# Side-chain swaps in a minibinder against a GNAT family N-acetyltransferase

The target is a GNAT family N-acetyltransferase from Cyanophyceae.

Target sequence: MCDLNIVVVSYSQALREIQKIRRTVFQEEQGVAPELEFDGQDDIAEHFLAYWQGQAVGTARMRQLDESTVKIERLAVLKSARGQGIGRKLMEKVLDRAISQNYSKAVANAQEYVKSLYEKLGFEPVGERFEEAGIPHRKMVKQLSDSTPRSSGEQP

Starting binder sequence: MKELSEKDKKKLRNLIDEFAFMKAENDKELMEEFKKKLKKFIKENGNKEFRKIAYRILKVLEQL

This is the structural model for those sequences.
């Protein structure tokens, strides 16, 4: 905890460190082809680097979907740093960043069996199950503002 | 290969991200559950190219 530092960076500022982590985790370990890895969105997204014991060991990106909504993507943590809660801290840092930038929600489309991962971060299922190509999905949403309508003095 | 639809690419990309997060947390129970559901999904999915990529992910999982 005290030796973990997560920073917000642009892709160009930290290209080599981000690409090294993502290459290791997605391409080398999981066999992801470059056409699935690189979608042209990295240059306009915000990126996050987790430094643990002085080394860049994790990354994630935050992509804007619309004026109020973000999606967290490309989360990866090097094998030597796994199981330390760094993945969760990366997700939390992205959510905190989104709040500071006045985004109101984060979304994901999750297959039913993995929704618990998002629920641990405060995402909730929205709407009914739907199928896409025969696979059940749920839209998962996290409201990013702790602000609830004020009890009095509400604008309307 | 390169024969996947854009929808299938997006689905596969989401699976890749979900698995990477499970790995980051070292959540062995979720990874075992993911393996079971991925095997079932592969058996039930008729898209040949999607199944090839999903099988590669499964092979990586089985080495953990």
């Amino acid at each position: 905890m005290c030796d973990l530092n997560i920073v917000v960076v642009s892709y160009s500022q930290a290209l080599r460190e981000i690409q090294k982590i993502r290459r290791t985790v997605f391409q080398e370990e999981q066999g992801v082809a470059p056409e699935l890895e690189f979608d042209g969105q990295d240059d306009i997204a915000e990126h996050f680097l987790a430094y643990w014991q002085g080394q860049a060991v994790g990354t994630a990106r935050m992509r804007q979907l619309d004026e109020s909504t973000v999606k967290i993507e490309r989360l990866a943590v090097l094998k030597s740093a796994r199981g330390q809660g760094i993945g969760r801290k990366l997700m939390e840092k992205v959510l905190d960043r989104a709040i500071s930038q006045n985004y109101s929600k984060a979304v994901a489309n999750a297959q039913e069996y993995v929704k618990s991962l998002y629920e641990k971060l405060g995402f909730e299922p929205v709407g009914e199950r739907f199928e896409e190509a025969g696979i059940p999905h749920r839209k998962m949403v996290k409201q990013l503002s702790d602000s609830t309508p004020r009890s009095s003095g509400e604008q309307p | 290969m390169k024969e996947l639809s854009e929808k299938d690419k997006k689905k596969l990309r989401n699976l890749i991200d979900e698995f990477a997060f499970m790995k980051a947390e070292n959540d062995k129970e979720l990874m075992e559950e993911f393996k079971k559901k991925l095997k079932k999904f592969i058996k039930e999915n008729g898209n040949k190219e999607f199944r090839k990529i999903a099988y590669r992910i499964l092979k990586v999982l089985e080495q953990l």

All structures and effects described here come from computation, not from experiment.

## 1. p.Glu44Lys

This swap reverses the charge of Glu44, a residue in the binder's second helix with no lasting target contact. What it produces is essentially unaltered predicted binding. Lys44 only grazes target Glu131, probably too peripherally for the opposite charges to matter, and the starting design remains the baseline.

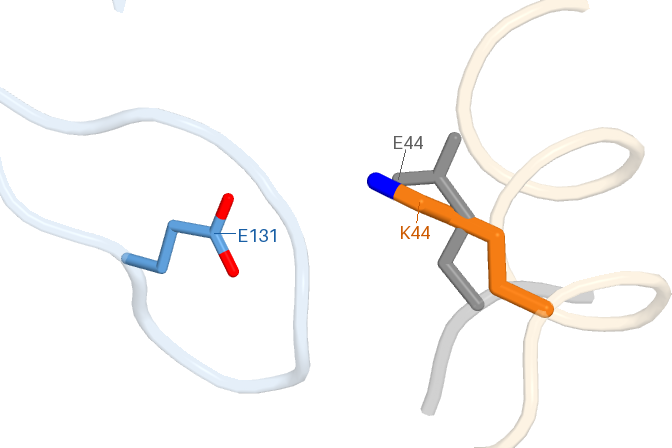
Binder p.Glu44Lys near target Glu131, with the old side chain gray, the new one orange and target residues blue. In every panel, a dashed line is a polar contact in that particular model; the text follows the consensus of the predictions, so the two can differ.

## 2. p.Ala24Leu and p.Asp27Val

In the binder's first helix, Ala24 rests against target Val77 and forms a backbone hydrogen bond with target Gly83, while binder loop residue Asp27 skims target Lys120. Taken together, the swaps appear to disfavor binding strongly in the model and are dropped. No reliable pose emerges. Leucine may be too large for so close a backbone approach, although the loss of aspartate's charge could also contribute.

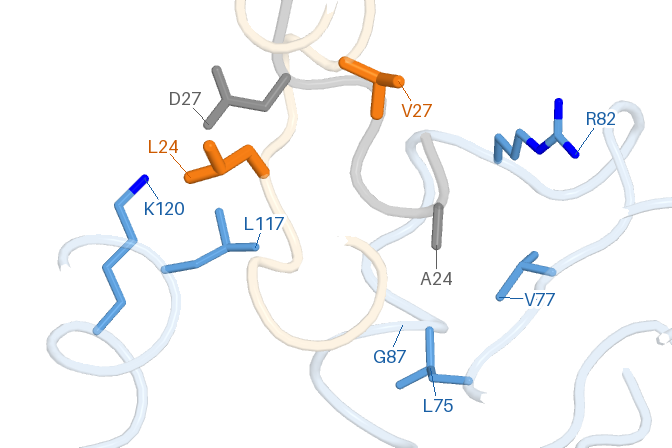
Binder p.Ala24Leu and p.Asp27Val, laid onto the earlier pose, with target Val77, Arg82 and Lys120.

## 3. p.Ile57Leu

Ile57, in the binder's third helix, hardly reaches target Gln30. The predicted outcome is a more stable complex, and this mutant becomes the baseline. Leu57 settles against Gln30, and binder Arg56 gains contacts with target Glu28, Gln30 and Gly31. Moving the side-chain branch outward apparently seats this helix better.

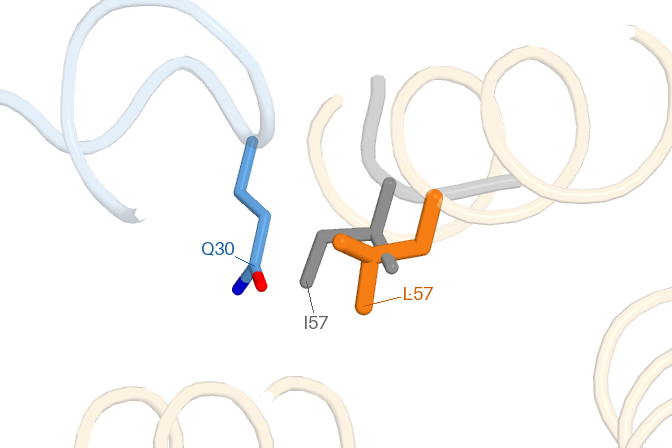
Binder p.Ile57Leu beside target Gln30.

## 4. p.Lys9Met and p.Leu12Glu

Lys9 and Leu12 of the binder's first helix both lean on target Leu36. With these swaps, predicted binding holds steady, so the baseline stays. Met9 maintains the contact and Glu12 lets go, which suggests either compensation or a patch that contributes little.

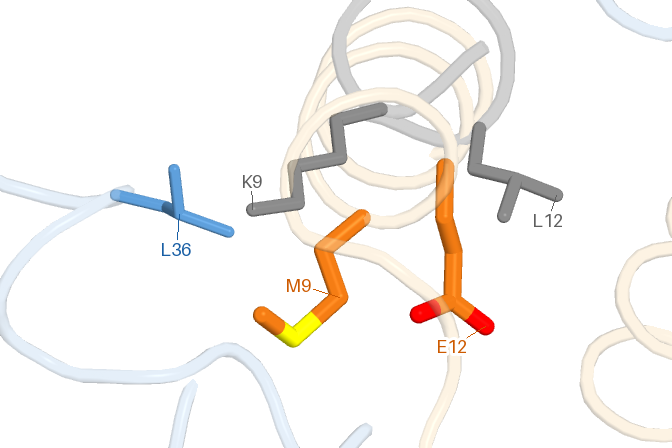
Binder p.Lys9Met and p.Leu12Glu near target Leu36, with the old binder laid onto the new pose.

## 5. p.Lys37Leu and p.Arg56Asn

Lys37, in the binder's second helix, lies against target Tyr113. Binder Arg56 hydrogen-bonds to the backbone of target Glu28 and touches Gln30 and Gly31. The pair produces about the same predicted binding and is not retained. Leu37 still meets Tyr113, plausibly replacing lysine's hydrocarbon stem. The shorter Asn56 loses the hydrogen bond, so that bond seems dispensable here.

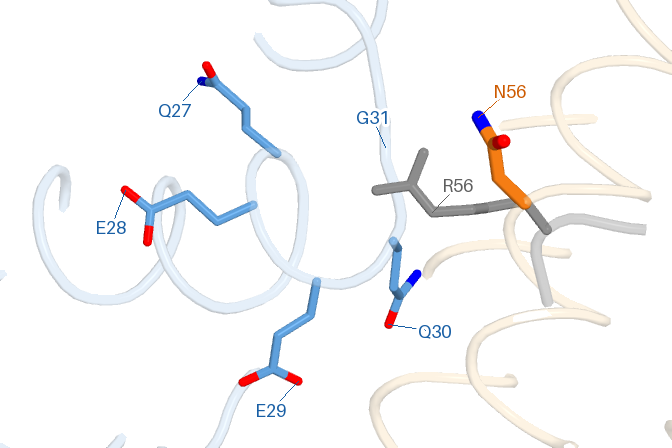
Binder p.Arg56Asn beside target Glu28, Gln30 and Gly31.

## 6. p.Glu18Asp and p.Glu25Arg

Both glutamates belong to the binder's first helix. Glu18 hydrogen-bonds to target Ala110 and Gln111, and Glu25 to the backbone of target Gly87 and Arg88. In combination, the swaps appear highly unfavorable to modelled binding and are discarded. The mutant has no dependable pose. Backbone NH groups at the start of a helix, as Gly87 and Arg88 are, suit a carboxylate, so arginine is the likelier cause.

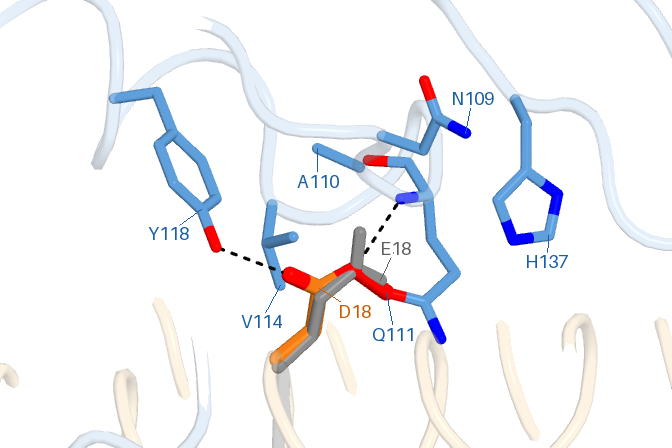
Binder p.Glu18Asp with target Ala110, Gln111, Val114 and Tyr118.

## 7. p.Glu18Asp

Here binder Glu18, which touches target Ala110, Gln111 and Val114, is shortened alone. The computed outcome is a complex of about equal stability, and the baseline stands. Asp18 gives up Ala110, keeps a bond to the Gln111 backbone and gains one to target Tyr118. This apparently even trade further implicates p.Glu25Arg in the previous result.

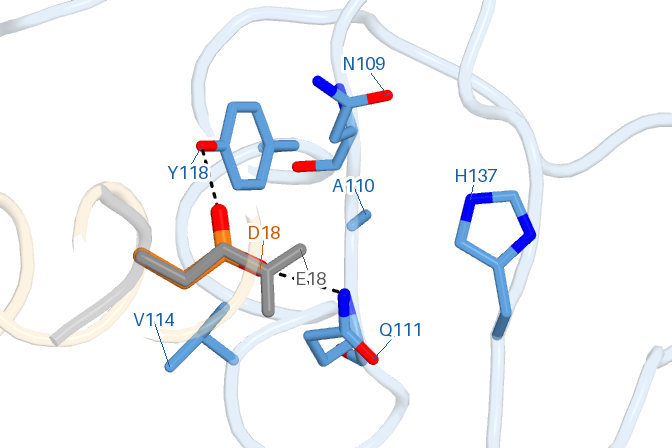
Binder p.Glu18Asp among target Ala110, Gln111 and Tyr118.

## 8. p.Lys11Leu and p.Lys23Val

On the binder's first helix, Lys11 touches target Glu132. Lys23 forms a salt bridge with target Glu29 and a hydrogen bond with Gln30, but lies close to the positive Arg82. Predicted binding improves, and both swaps enter the baseline. Leu11 keeps its contact, whereas Val23 only brushes Gln30 and Arg82. Relief of charge repulsion may outweigh the lost bonds, though neither swap is tested alone.

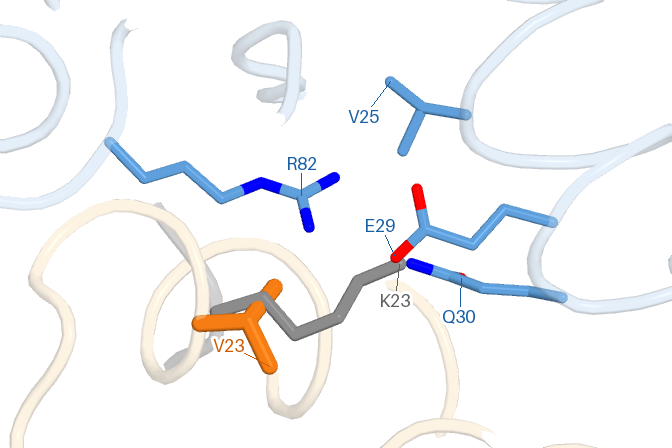
Binder p.Lys23Val near target Glu29, Gln30 and Arg82.

## 9. p.Lys7Phe and p.Glu25Ile

Lys7, early in the binder's first helix, scarcely meets target Glu132, while binder Glu25 bonds to the backbone of target Gly87 and Arg88. What these swaps produce is much weaker predicted binding, and neither is kept. Phe7 reaches Glu132, and Ile25 fits against target Gly87, Arg88 and Leu117 but cannot accept their backbone hydrogen bonds. Both mutants lacking Glu25 fare badly, suggesting that its carboxylate matters, although each carries a second swap.

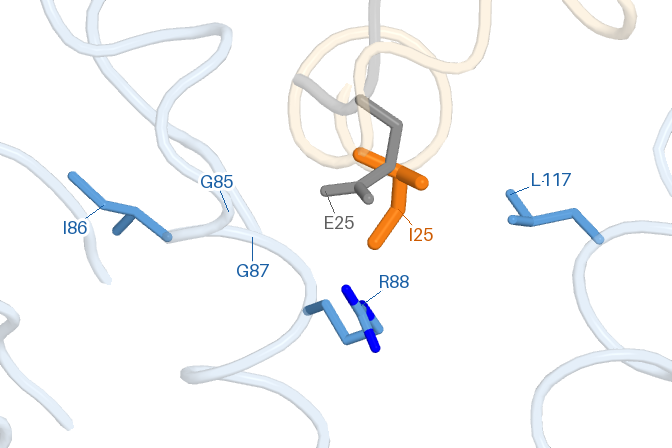
Binder p.Glu25Ile beside target Gly87, Arg88 and Leu117.

## 10. p.Glu18Asp and p.Leu57Gln

Binder Glu18 still bonds to target Ala110 and Gln111, and binder Leu57 makes a nonpolar contact with target Gln30. Taken together, the swaps appear to favor predicted binding strongly, and both join the baseline. Asp18 again bonds to target Tyr118. Gln57 preserves the Gln30 contact and adds a hydrogen bond, while binder Ile16 regains a backbone bond to Gln30. Since p.Glu18Asp was neutral on an earlier baseline, the glutamine probably matters more, but the two may cooperate.

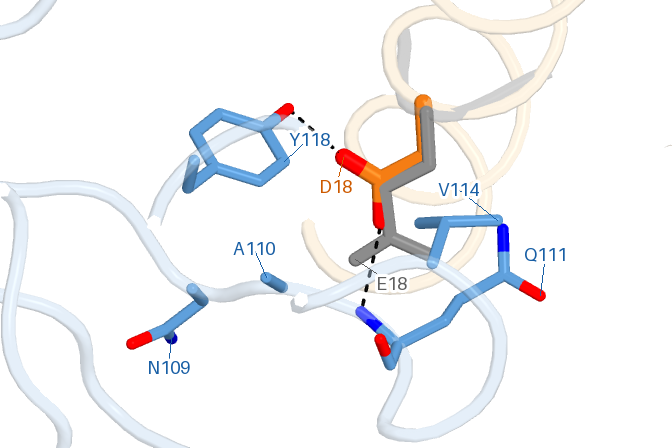
Binder p.Glu18Asp with target Gln111, Val114 and Tyr118.

## 11. p.Phe19His and p.Arg56His

Binder Phe19, in the first helix, and Arg56 both flank target Gln30, and Arg56 also bonds to the backbone of target Glu28 and Glu29. The predicted outcome is a less stable complex, so the swaps are set aside. Both histidines touch Gln30, but His56 lacks the backbone bonds, and binder Arg13 loses its salt bridge with target Glu37. Those losses or the more polar ring at position 19 could be responsible.

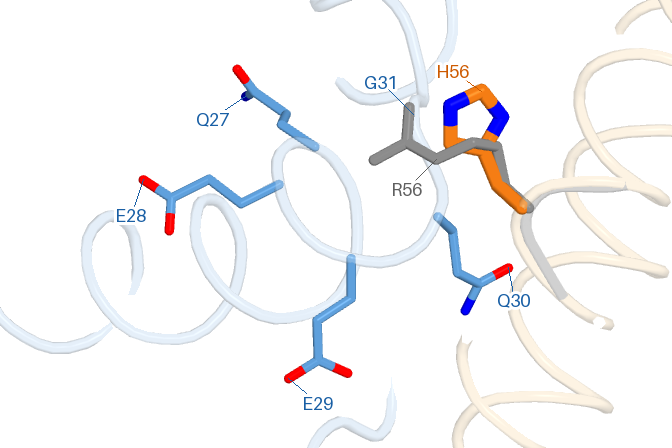
Binder p.Arg56His beside target Glu28, Glu29 and Gln30.

## 12. p.Ala20Tyr and p.Val60Ala

Ala20 of the binder's first helix faces target Phe26, and Val60 of its third helix touches target Glu29. Predicted binding deteriorates sharply, and the baseline is retained. Ala60 loses contact, while Tyr20 hydrogen-bonds to target Val25, Glu29 and Gln30. Binder Ile16 and Arg13 lose bonds, however, hinting that the bulky ring displaces the helix despite its new contacts.

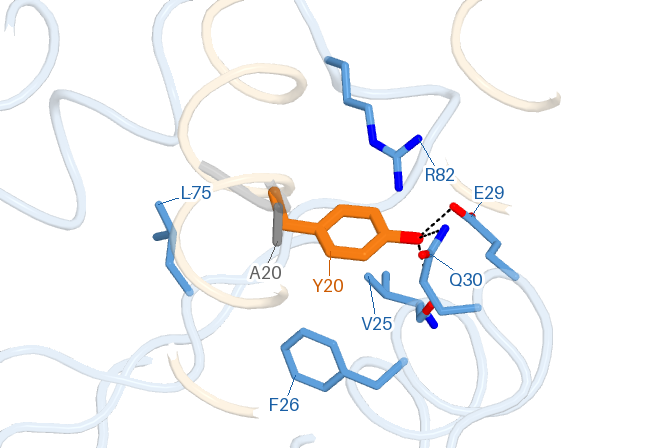
Binder p.Ala20Tyr among target Val25, Phe26, Glu29 and Gln30.

## 13. p.Asn14Met and p.Arg56His

Asn14, in the binder's first helix, hydrogen-bonds to target Lys71, and binder Arg56 to the backbone of target Glu28 and Glu29. The pair produces little change in predicted binding and is not adopted. Met14 exchanges its bond for contact with target Asn109, Ala110, Gln111 and His137. His56 behaves as before, which shifts suspicion for the loss in mutant 11 toward p.Phe19His.

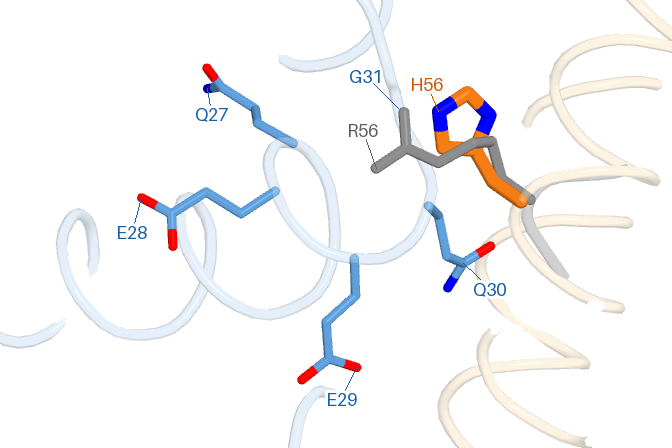
Binder p.Arg56His near target Glu28, Gln30 and Gly31.

## 14. p.Val60Tyr

This swap enlarges binder Val60, which touches target Glu29. Taken on its own, it appears neutral for predicted binding, leaving the baseline in place. Tyr60 reaches target Lys79 and hydrogen-bonds to Arg82, but binder Asp17 loses its salt bridge with target Arg74. Gain and loss may cancel.

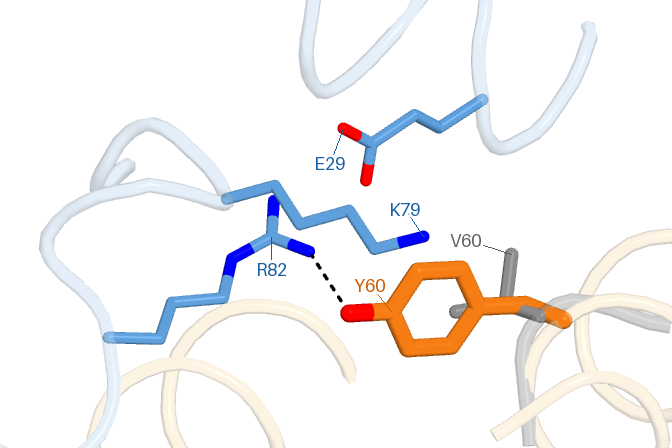
Binder p.Val60Tyr with target Glu29, Lys79 and Arg82.

## 15. p.Arg56His and p.Val60Tyr

These swaps alter neighboring turns of the binder's third helix, where Arg56 and Val60 both engage target Glu29. The computed outcome is about unchanged stability, and neither is carried forward. Tyr60 again finds target Lys79 and Arg82, and His56 lies against target Gln30 and Gly31. Adding histidine makes little difference, further evidence that position 56 is tolerant.

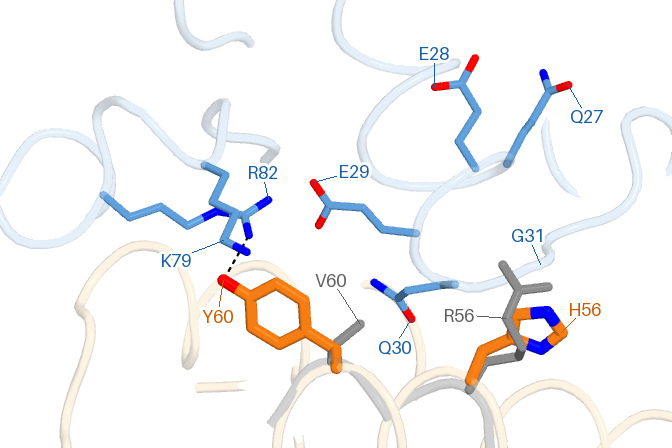
Binder p.Arg56His and p.Val60Tyr with target Gln30, Gly31, Lys79 and Arg82.

## 16. p.Asn14Met and p.Glu44Lys

Binder Asn14 bonds to target Lys71, whereas binder Glu44 has no stable partner on the target. Predicted binding holds roughly steady, and so does the baseline. Lys44 stays unengaged, and Met14 recovers the contacts of mutant 13. These may merely offset the lost Lys71 bond and the salt bridge from binder Asp17 to target Arg74.

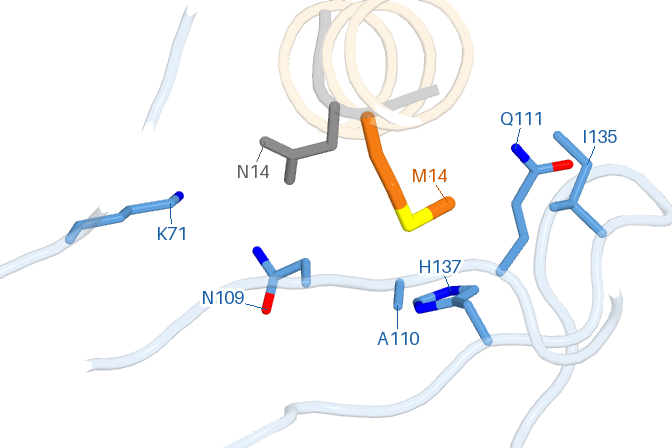
Binder p.Asn14Met among target Lys71, Asn109, Gln111 and His137.

## What the predictions favor

The best design is mutant 10, which differs from the start by p.Lys11Leu, p.Glu18Asp, p.Lys23Val and p.Ile57Gln. It is predicted to bind far better, with a confidently modelled interface.

Final binder sequence: MKELSEKDKKLLRNLIDDFAFMVAENDKELMEEFKKKLKKFIKENGNKEFRKIAYRQLKVLEQL

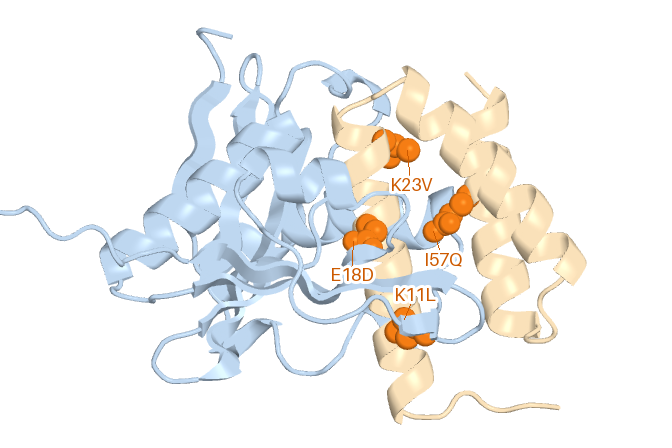
The final complex, with the target pale blue, the binder pale orange and the changed side chains as orange spheres.

The binder's first helix carries most of the interface. Its Phe21 sits among target Leu75, Met91, Leu117, Tyr118 and Leu121, its Ile16 meets target Phe26 and Val32, and its Arg13 and Asp17 pair with target Glu37 and Arg74, although none of these is swapped.

The predictions favor glutamate at binder position 25 for the target's Gly87 and Arg88 backbone, an acid at 18, and glutamine at 57 to bond with target Gln30. They also favor leucine at 11 together with valine at 23, beside target Arg82. Binder positions 14, 44 and 56 appear tolerant.

On the evidence of paired swaps, the changes to avoid are bulk in place of binder Ala20 or Ala24, loss of the carboxylate at 25, and probably histidine in place of Phe19.